# Shaping a nanobody against a Rhizobiaceae HPt domain

The target is an HPt domain-containing protein from Rhizobiaceae, and the sequence may cover just one domain. The binding site spans several helices and a loop near the N-terminus. All structures and binding outcomes here are computed rather than measured.

Target sequence: MRSAFKSKELAVVRSLDALKERFIERLHSDRNALNTIAKSHPVTSHIQHREIAKLAHGIAGAGGFFGFDHLSRRASEMEATLEAESTEAEQREALSSLIRELDAVIAQMRKERAL

Starting nanobody: DVQLVESGGGLVQAGGSLRLSCAASGFTDDESILYWGRQAPGKGREWVSGILDEVGKTAYASSVKGRFTISRDNAKNTLYLQMNNLKPEDTALYYCVKQIIPDTEEEDYLDFFDYWGQGTQVTVSS

The two are predicted to dock like this:
């Protein structure tokens, strides 16, 4: 609590490649958080909706910028689904699609880094 | 205390041009991505173009590359999107976003400065 008054200094902007690497590393924790929510039944809590929207928003913007077009699209669709009058089934489907795309990107990046 | 206001939308014939503006007011200070997104009727949102605020590096979705140009006027705190050779499929509500690039050292500080505009309508007739 006392450290909350010590404002977190934003990291100095690194090279574009370093920022992309930070984004890719964050995808693991984002994917795990979303998957934990997806295992809840139903996905209807106001707190869960805020958390999904927050993660999706971050993924949509940075994902687009770093060239992960399909990931960005799935994240934007997740946001839009939560903002619309949508059913729990529609929300669950959008969330599952986003998680599948996260898994695909993570797997692709592991394969590329192993080379 | 940060507001983003888009303007410059309208009705234009295919092949025409429009320039969108996103005026920011209030405090902004750190590494961020400023970007344009769009949402067409009956479709999901699409990321269109972004600029890394401090470095000035730009990126574009493949669907708009070569036709759209993003730019920033730092003195006016304004983001622009020059849209040339417009097509009917470019019809959408265009919105701007300021997304702070998070430092993940403590989770409570990372998301205080994500901001959205209300959007401006672009309609491209054939």
């Amino acid at each position: 609590m006392r450290s909350a008054f010590k404002s977190k200094e934003l990291a100095v902007v690194r090279s574009l490649d370093a920022l992309k690497e930070r984004f890719i590393e964050r995808l693991h924790s984002d994917r795990n958080a979303l998957n934990t929510i997806a295992k809840s039944h139903p996905v209807t809590s106001h707190i869960q909706h805020r958390e999904i929207a927050k993660l999706a928003h971050g993924i949509a913007g940075a994902g687009g910028f770093f060239g992960f077009d399909h990931l960005s699209r799935r994240a934007s669709e997740m946001e839009a689904t939560l903002e619309a009058e949508s059913t729990e089934a529609e929300q669950r489907e959008a969330l599952s699609s986003l998680i599948r795309e996260l898994d695909a990107v993570i797997a692709q990046m592991r394969k590329e880094r192993a080379l | 205390d940060v507001q983003l206001v888009e303007s410059g939308g309208g009705l234009v014939q295919a092949g025409g041009s429009l320039r969108l503006s996103c005026a920011a007011s209030g405090f902004t200070d750190d590494e961020s991505i400023l970007y344009w997104g769009r949402q067409a009727p009956g479709k999901g949102r699409e990321w269109v173009s972004g600029i890394l605020d401090e470095v000035g590096k730009t990126a574009y979705a493949s669907s708009v590359k070569g036709r759209f140009t993003i730019s920033r006027d730092n003195a006016k705190n304004t983001l622009y999107l020059q849209m040339n050779n417009l097509k009917p499929e470019d019809t959408a509500l265009y919105y701007c976003v300021k997304q702070i690039i998070p430092d993940t050292e403590e989770e409570d500080y990372l998301d205080f400065f994500d901001y959205w505009g209300q959007g401006t309508q672009v309609t491209v007739s054939s």

Numbering runs sequentially along each chain, without an antibody scheme. Residues belong to the binder unless marked as the target's.

At the start, Ile33, Trp47, Leu52, Lys57 and Ala59 surround target Phe65. Tyr35 lies against target Gly61, where the lack of a side chain exposes the helix backbone.

## Tyr35 to Arg, Asp103 to Gln, Thr104 to Trp, Glu106 to Tyr

This variant is predicted to bind worse than the start, and it has no reliable pose. The three CDR3 positions had little or no target contact, so replacing the ring over target Gly61 with a charged side chain is a plausible cause.

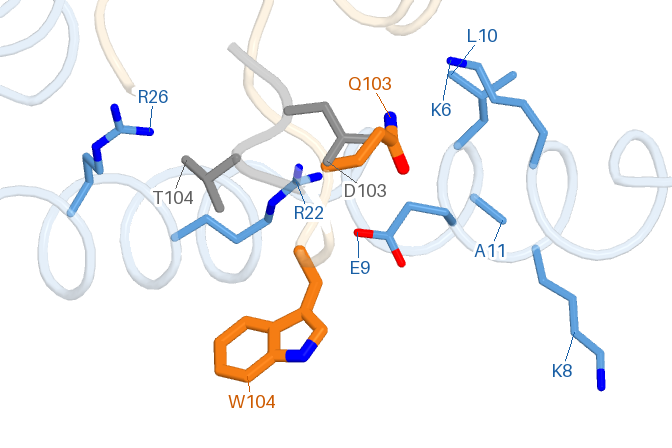
Asp103 to Gln and Thr104 to Trp near target Leu10, Arg22 and Arg26, with old side chains gray, new ones orange and target residues blue. In every panel, a dashed line is a polar contact in that particular model; only those that persist from model to model count as bonds in the text.

## Glu31 to Pro, Lys57 to Ser, Asp103 to Glu, Asp114 to Ser

These substitutions come out ahead in the prediction and are all carried forward. In a shifted pose, Pro31 in CDR1 rests against target Arg14, whereas glutamate only grazed the surface. Ser57 keeps target Leu16 but loses target Phe65, Ser114 eases off target His57, and Glu103 stays peripheral. Tyr109 also gains packing on target Gly58, so the benefit may be distributed.

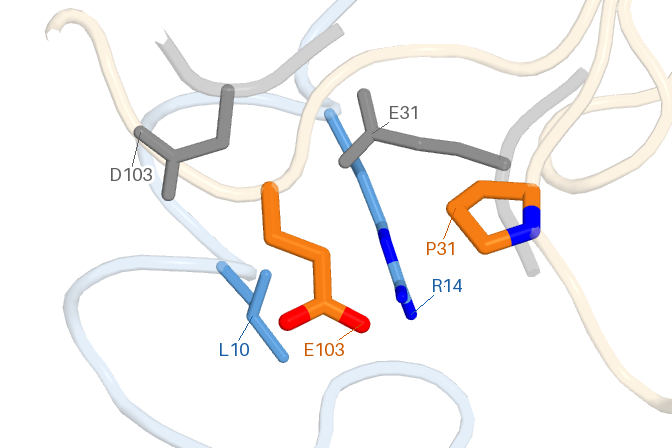
Asp103 to Glu and Glu31 to Pro near target Leu10 and Arg14, with the old binder overlaid on the new pose.

## Ile33 to Thr, Gln99 to Arg, Glu103 to Asn, Thr104 to Leu

The variant is expected to be a much weaker binder than the best design so far. It cannot be placed confidently. Threonine may cover target Phe65 less well, while arginine may crowd target Gly61 and Ala62.

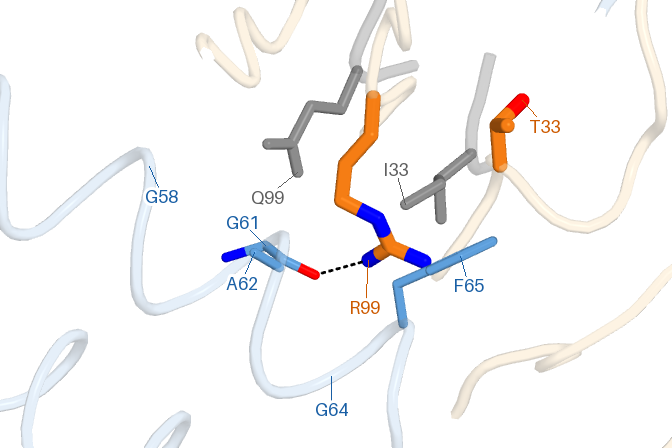
Gln99 to Arg and Ile33 to Thr near target Gly61, Ala62 and Phe65.

## Asp29 to Leu, Leu52 to Ala, Ala59 to Val, Tyr109 to Thr

Together these are predicted to diminish binding. Ala52 and Val59 still meet target Phe65, but the shortened residue 52 no longer reaches target Leu19. Thr109 loses tyrosine's packing on target Arg26 and Gly58 and its hydrogen bond to target Asp30. Either truncation could explain the decline.

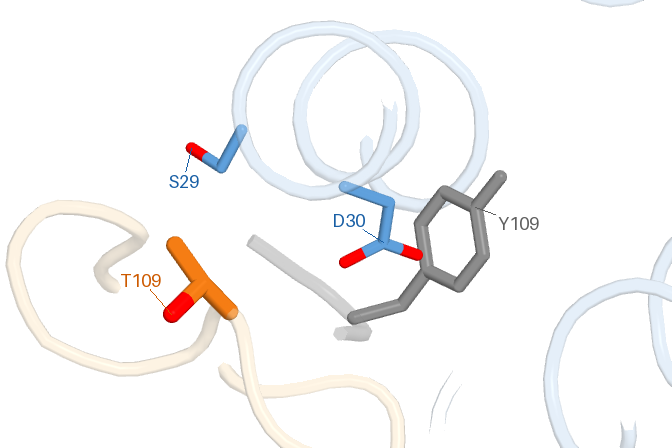
Tyr109 to Thr near target Ser29 and Asp30, with the old binder overlaid on the new pose.

## Gly50 to Lys, Leu52 to Val, Thr104 to Ser

This combination falls far behind in the prediction, with no dependable pose. Gly50 in CDR2 sits beside target Phe65, where a long, charged lysine probably lacks room. Valine also shortens the reach toward target Leu19.

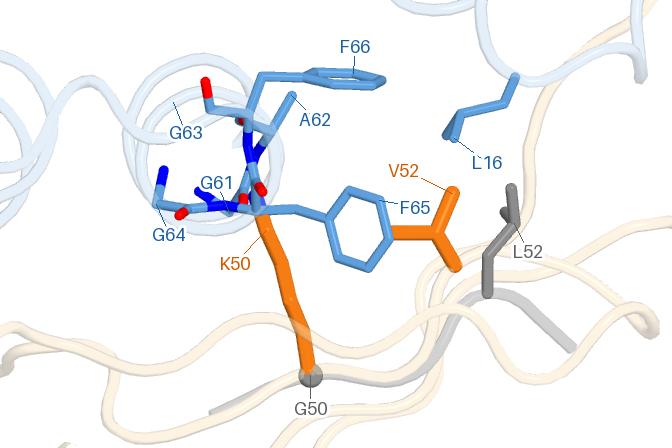
Leu52 to Val and Gly50 to Lys near target Leu16 and Phe65, overlaid on the earlier pose.

## Ile33 to Asn, Gly50 to Asp, Leu52 to Phe, Ala59 to Val

Much weaker binding is predicted, and the placement is uncertain. All these positions bordered target Phe65, whose nonpolar ring is probably ill served by added polarity and crowding.

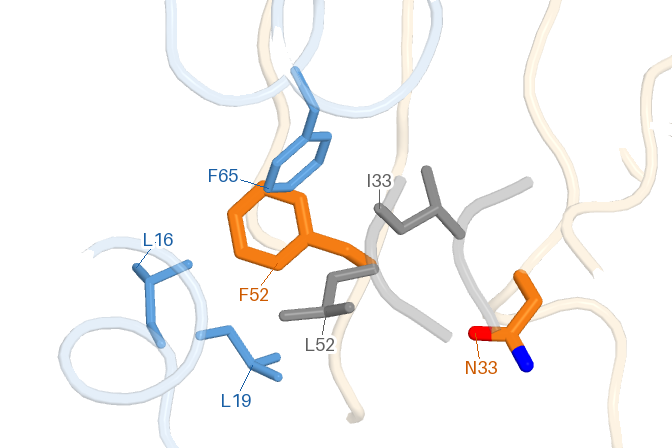
Leu52 to Phe and Ile33 to Asn near target Leu19 and Phe65, overlaid on the earlier pose.

## Tyr35 to Leu, Glu105 to Asp, Asp108 to Gln

The variant is predicted to bind far worse, and no convincing pose emerges. Both acidic residues only brushed target Arg26, so suspicion falls on Leu35: a branched side chain may cover target Gly61 less well than a flat ring.

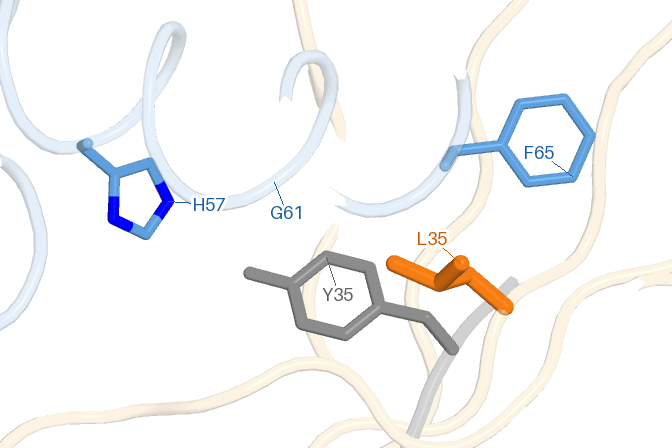
Tyr35 to Leu near target His57, Gly61 and Phe65.

## Tyr35 to Ala, Ser57 to Pro, Gln99 to Tyr, Tyr109 to Asp

This set comes out behind in the prediction. Pro57 retains target Leu16 and Tyr99 settles on target Gly61, but Ala35 and Asp109 lose contact. Leu52 also leaves target Phe65 as the pose moves. New contacts, including a salt bridge from Asp111 to target Lys54, apparently do not compensate.

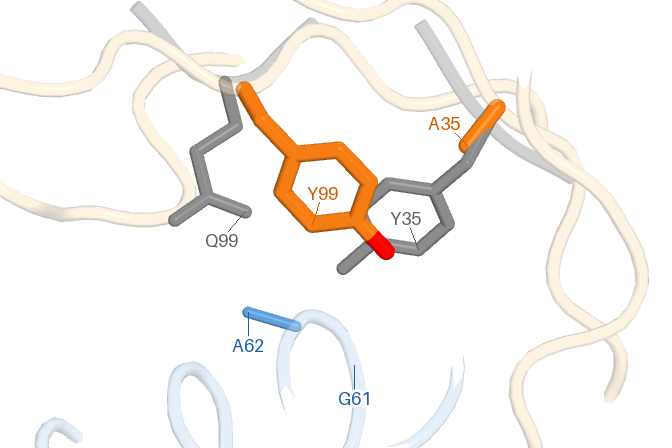
Gln99 to Tyr and Tyr35 to Ala near target Gly61 and Ala62, with the old binder overlaid on the new pose.

## Ile33 to Met, Tyr35 to Val, Gly50 to Gln, Leu52 to Gln

These are predicted to diminish binding sharply, leaving no trustworthy pose. Losing the ring over target Gly61 and adding polar amides beside target Phe65 could both contribute.

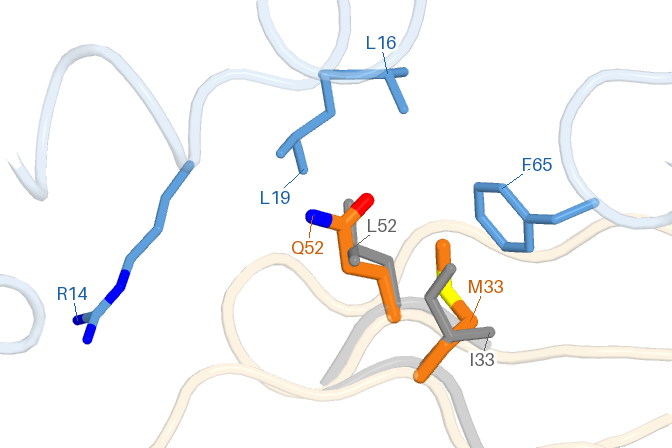
Leu52 to Gln and Ile33 to Met near target Leu19 and Phe65, overlaid on the earlier pose.

## Ser57 to Arg, Thr104 to Asp, Asp108 to Asn, Tyr109 to Thr

A weaker binder is expected. Arg57 still lies against target Leu16, but all three altered CDR3 residues disengage in a shifted pose. Tyr109 had the most substantial contacts, making its loss the likeliest cause.

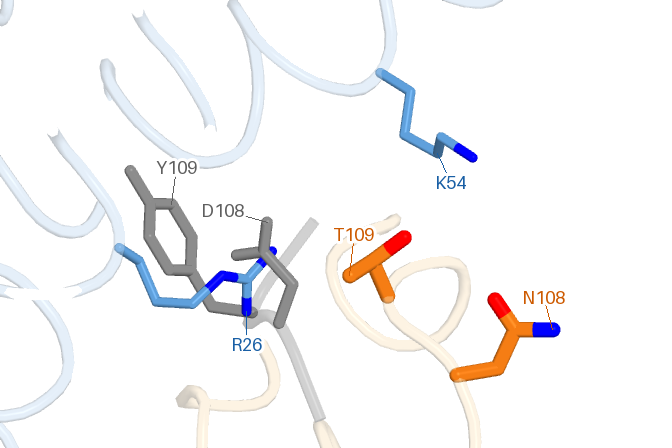
Tyr109 to Thr and Asp108 to Asn near target Arg26 and Lys54, with the old binder overlaid on the new pose.

## Asp29 to Asn, Gly50 to Lys, Thr104 to Ser, Leu110 to Arg

The prediction puts this variant far behind, without a reliable pose. Lys50 may again crowd target Phe65, and Arg110 could bring positive charge too close to target Lys54.

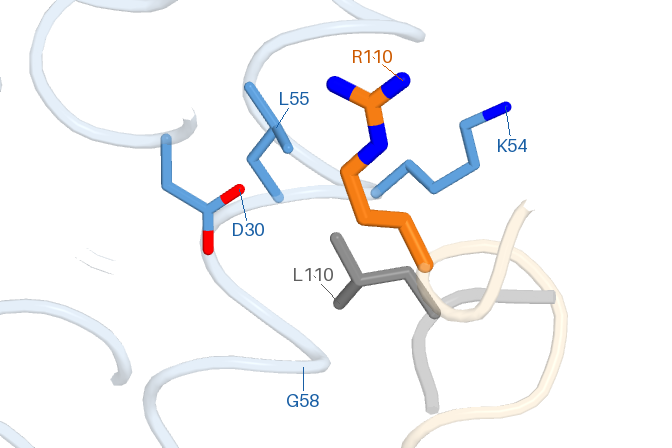
Leu110 to Arg near target Lys54, Leu55 and Gly58.

## Tyr35 to Trp, Pro102 to Arg, Asp108 to Ser

Predicted binding is about the same, so these are not kept. Trp35 covers target Gly61 and reaches target His57, suggesting that another aromatic is tolerated here. Position 102 loses its backbone hydrogen bond to target Arg22, while Ser108 gains one.

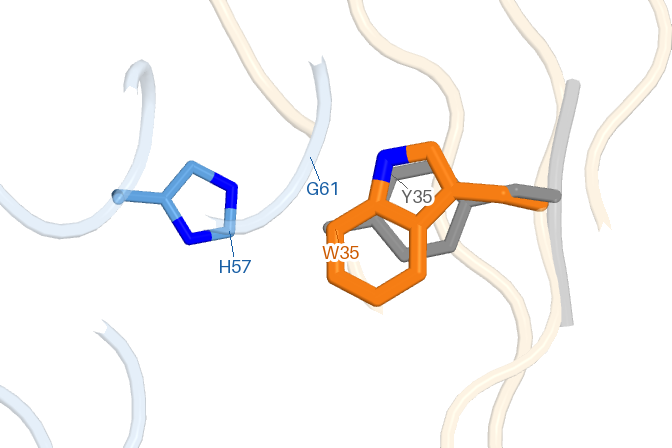
Tyr35 to Trp near target His57 and Gly61.

## Ile51 to His, Leu52 to Val, Ala59 to Asp

This variant is expected to bind far worse, and its pose is unresolved. Asp59 would put a charge against target Phe65, probably compounding the shorter reach of Val52.

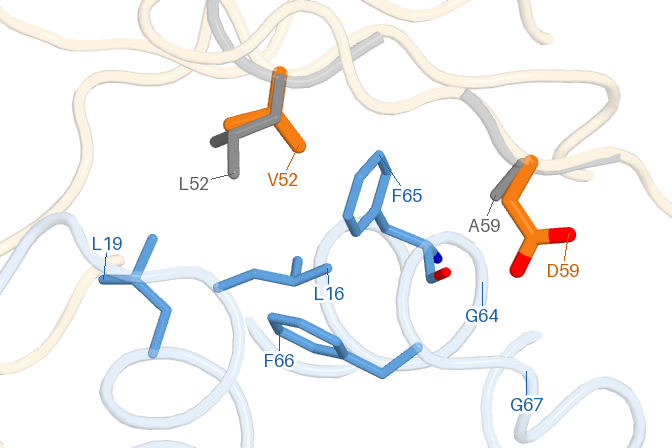
Leu52 to Val and Ala59 to Asp near target Leu19 and Phe65, overlaid on the earlier pose.

## Glu54 to Gln, Gln99 to Leu, Asp108 to Gly, Phe113 to Lys

These are predicted to boost binding, and all enter the best design so far. Leu99 packs against target Gly61 and Ala62, a small nonpolar patch that glutamine only skimmed in the preceding best design. As the pose shifts, Phe112 reaches target Ala62 and the Leu110 backbone hydrogen-bonds to target Arg26. The other new residues make no steady contact, and Glu54's salt bridge to target Arg14 is lost. Improved packing plausibly outweighs that loss.

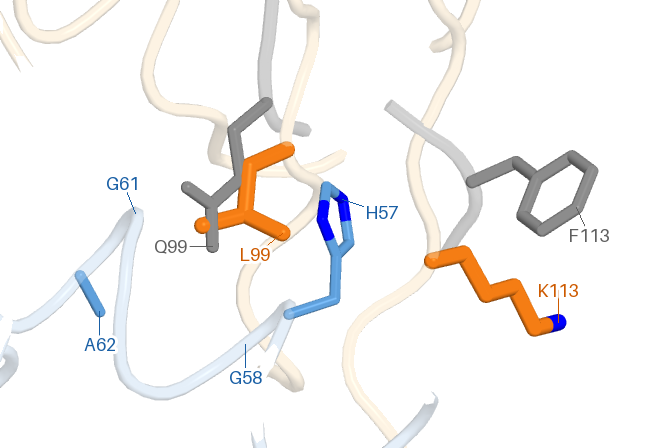
Gln99 to Leu and Phe113 to Lys, shown with target Gly58, Gly61 and Ala62.

## Ile51 to Val, Ala59 to Tyr, Leu99 to Ala, Phe112 to Trp

A much weaker binder is predicted, with no credible placement. Ala99 probably gives up leucine's packing, while the larger Tyr59 and Trp112 may crowd target Phe65 and Ala62, respectively.

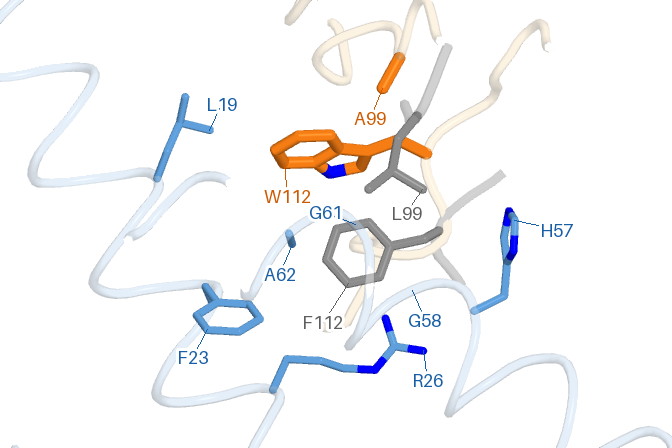
Phe112 to Trp and Leu99 to Ala near target Arg26, Gly58, Gly61 and Ala62.

## Val55 to Thr, Thr104 to Asp, Lys113 to Tyr

The prediction is essentially unchanged, and the variant is set aside. Thr55 grazes target Val12 as valine did, and neither Asp104 nor Tyr113 finds a steady partner.

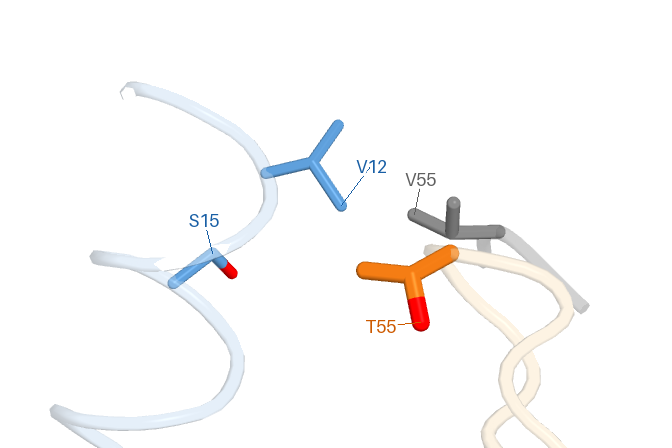
Val55 to Thr near target Val12 and Ser15.

## Pro102 to Val, Thr104 to Asp, Lys113 to Tyr

This variant is expected to be a stronger binder and becomes the best design so far. The pose shifts and CDR3 engages the target's N-terminal loop. Val102 trades proline's backbone hydrogen bond to target Arg22 for packing along target Lys8, Glu9 and Leu10. Asp104 forms a salt bridge with target Lys8, Tyr113 rests on target Phe5 and Lys8, and Ile101 pairs backbone to backbone with target Ala11.

Asp104 and Tyr113 made no steady contacts in the preceding variant, which kept Pro102. Valine favors extended backbones, so it may let CDR3 align with the loop and bring both into play.

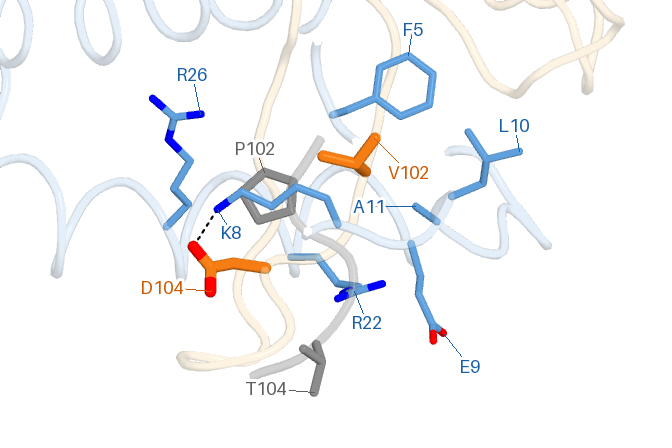
Pro102 to Val and Thr104 to Asp near target Lys8, Glu9 and Leu10.

## Ile51 to Trp, Ser57 to Phe, Ala59 to Asp

These come out behind in the prediction. Phe57 loses target Leu16, Asp59 loses target Phe65, and Trp51 remains marginal. In the shifted pose Tyr35 gains contacts, but Arg45 loses its salt bridge to target Glu83 and Trp47 its hydrogen bond to target Gly61. Extra bulk and charge in CDR2 may be displacing the framework.

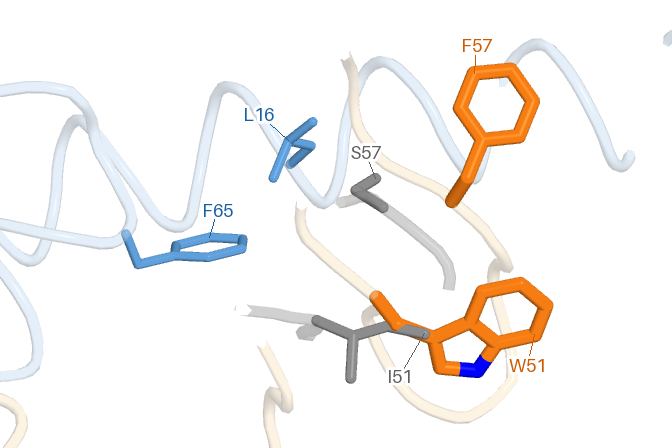
Ser57 to Phe and Ile51 to Trp near target Leu16 and Phe65.

## What this target wants from a binder

The best design overall carries Pro31, Gln54, Ser57, Leu99, Val102, Glu103, Asp104, Gly108, Tyr113 and Ser114. It is predicted to bind far better than the start, with moderate confidence in the modelled interface.

Final sequence: DVQLVESGGGLVQAGGSLRLSCAASGFTDDPSILYWGRQAPGKGREWVSGILDQVGSTAYASSVKGRFTISRDNAKNTLYLQMNNLKPEDTALYYCVKLIIVEDEEEGYLDFYSYWGQGTQVTVSS

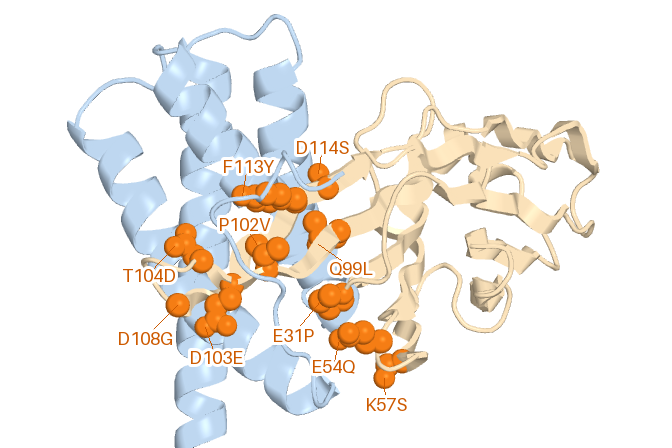
The final complex, with the target pale blue, the binder pale orange and side chains that differ from the start as orange spheres.

Because substitutions came in groups, preferences at single positions are inferences. Around target Phe65, the predictions favor nonpolar Ile33, Trp47 and Leu52, with small residues at 50 and 59. Over target Gly61 and Ala62, they favor an aromatic at 35 and leucine at 99, supported by Phe112.

Along the target's N-terminal loop, they favor valine at 102 combined with aspartate at 104 and tyrosine at 113, while residues 101 and 103 supply backbone hydrogen bonds. Tyr109 and Leu110 cover the helix bearing target Arg22 and Arg26, and Arg45 and Asp111 add salt bridges.

The predictions argue against charge or extra bulk beside target Phe65, a nonaromatic residue at 35, and shortening Leu52, Leu99 or Tyr109.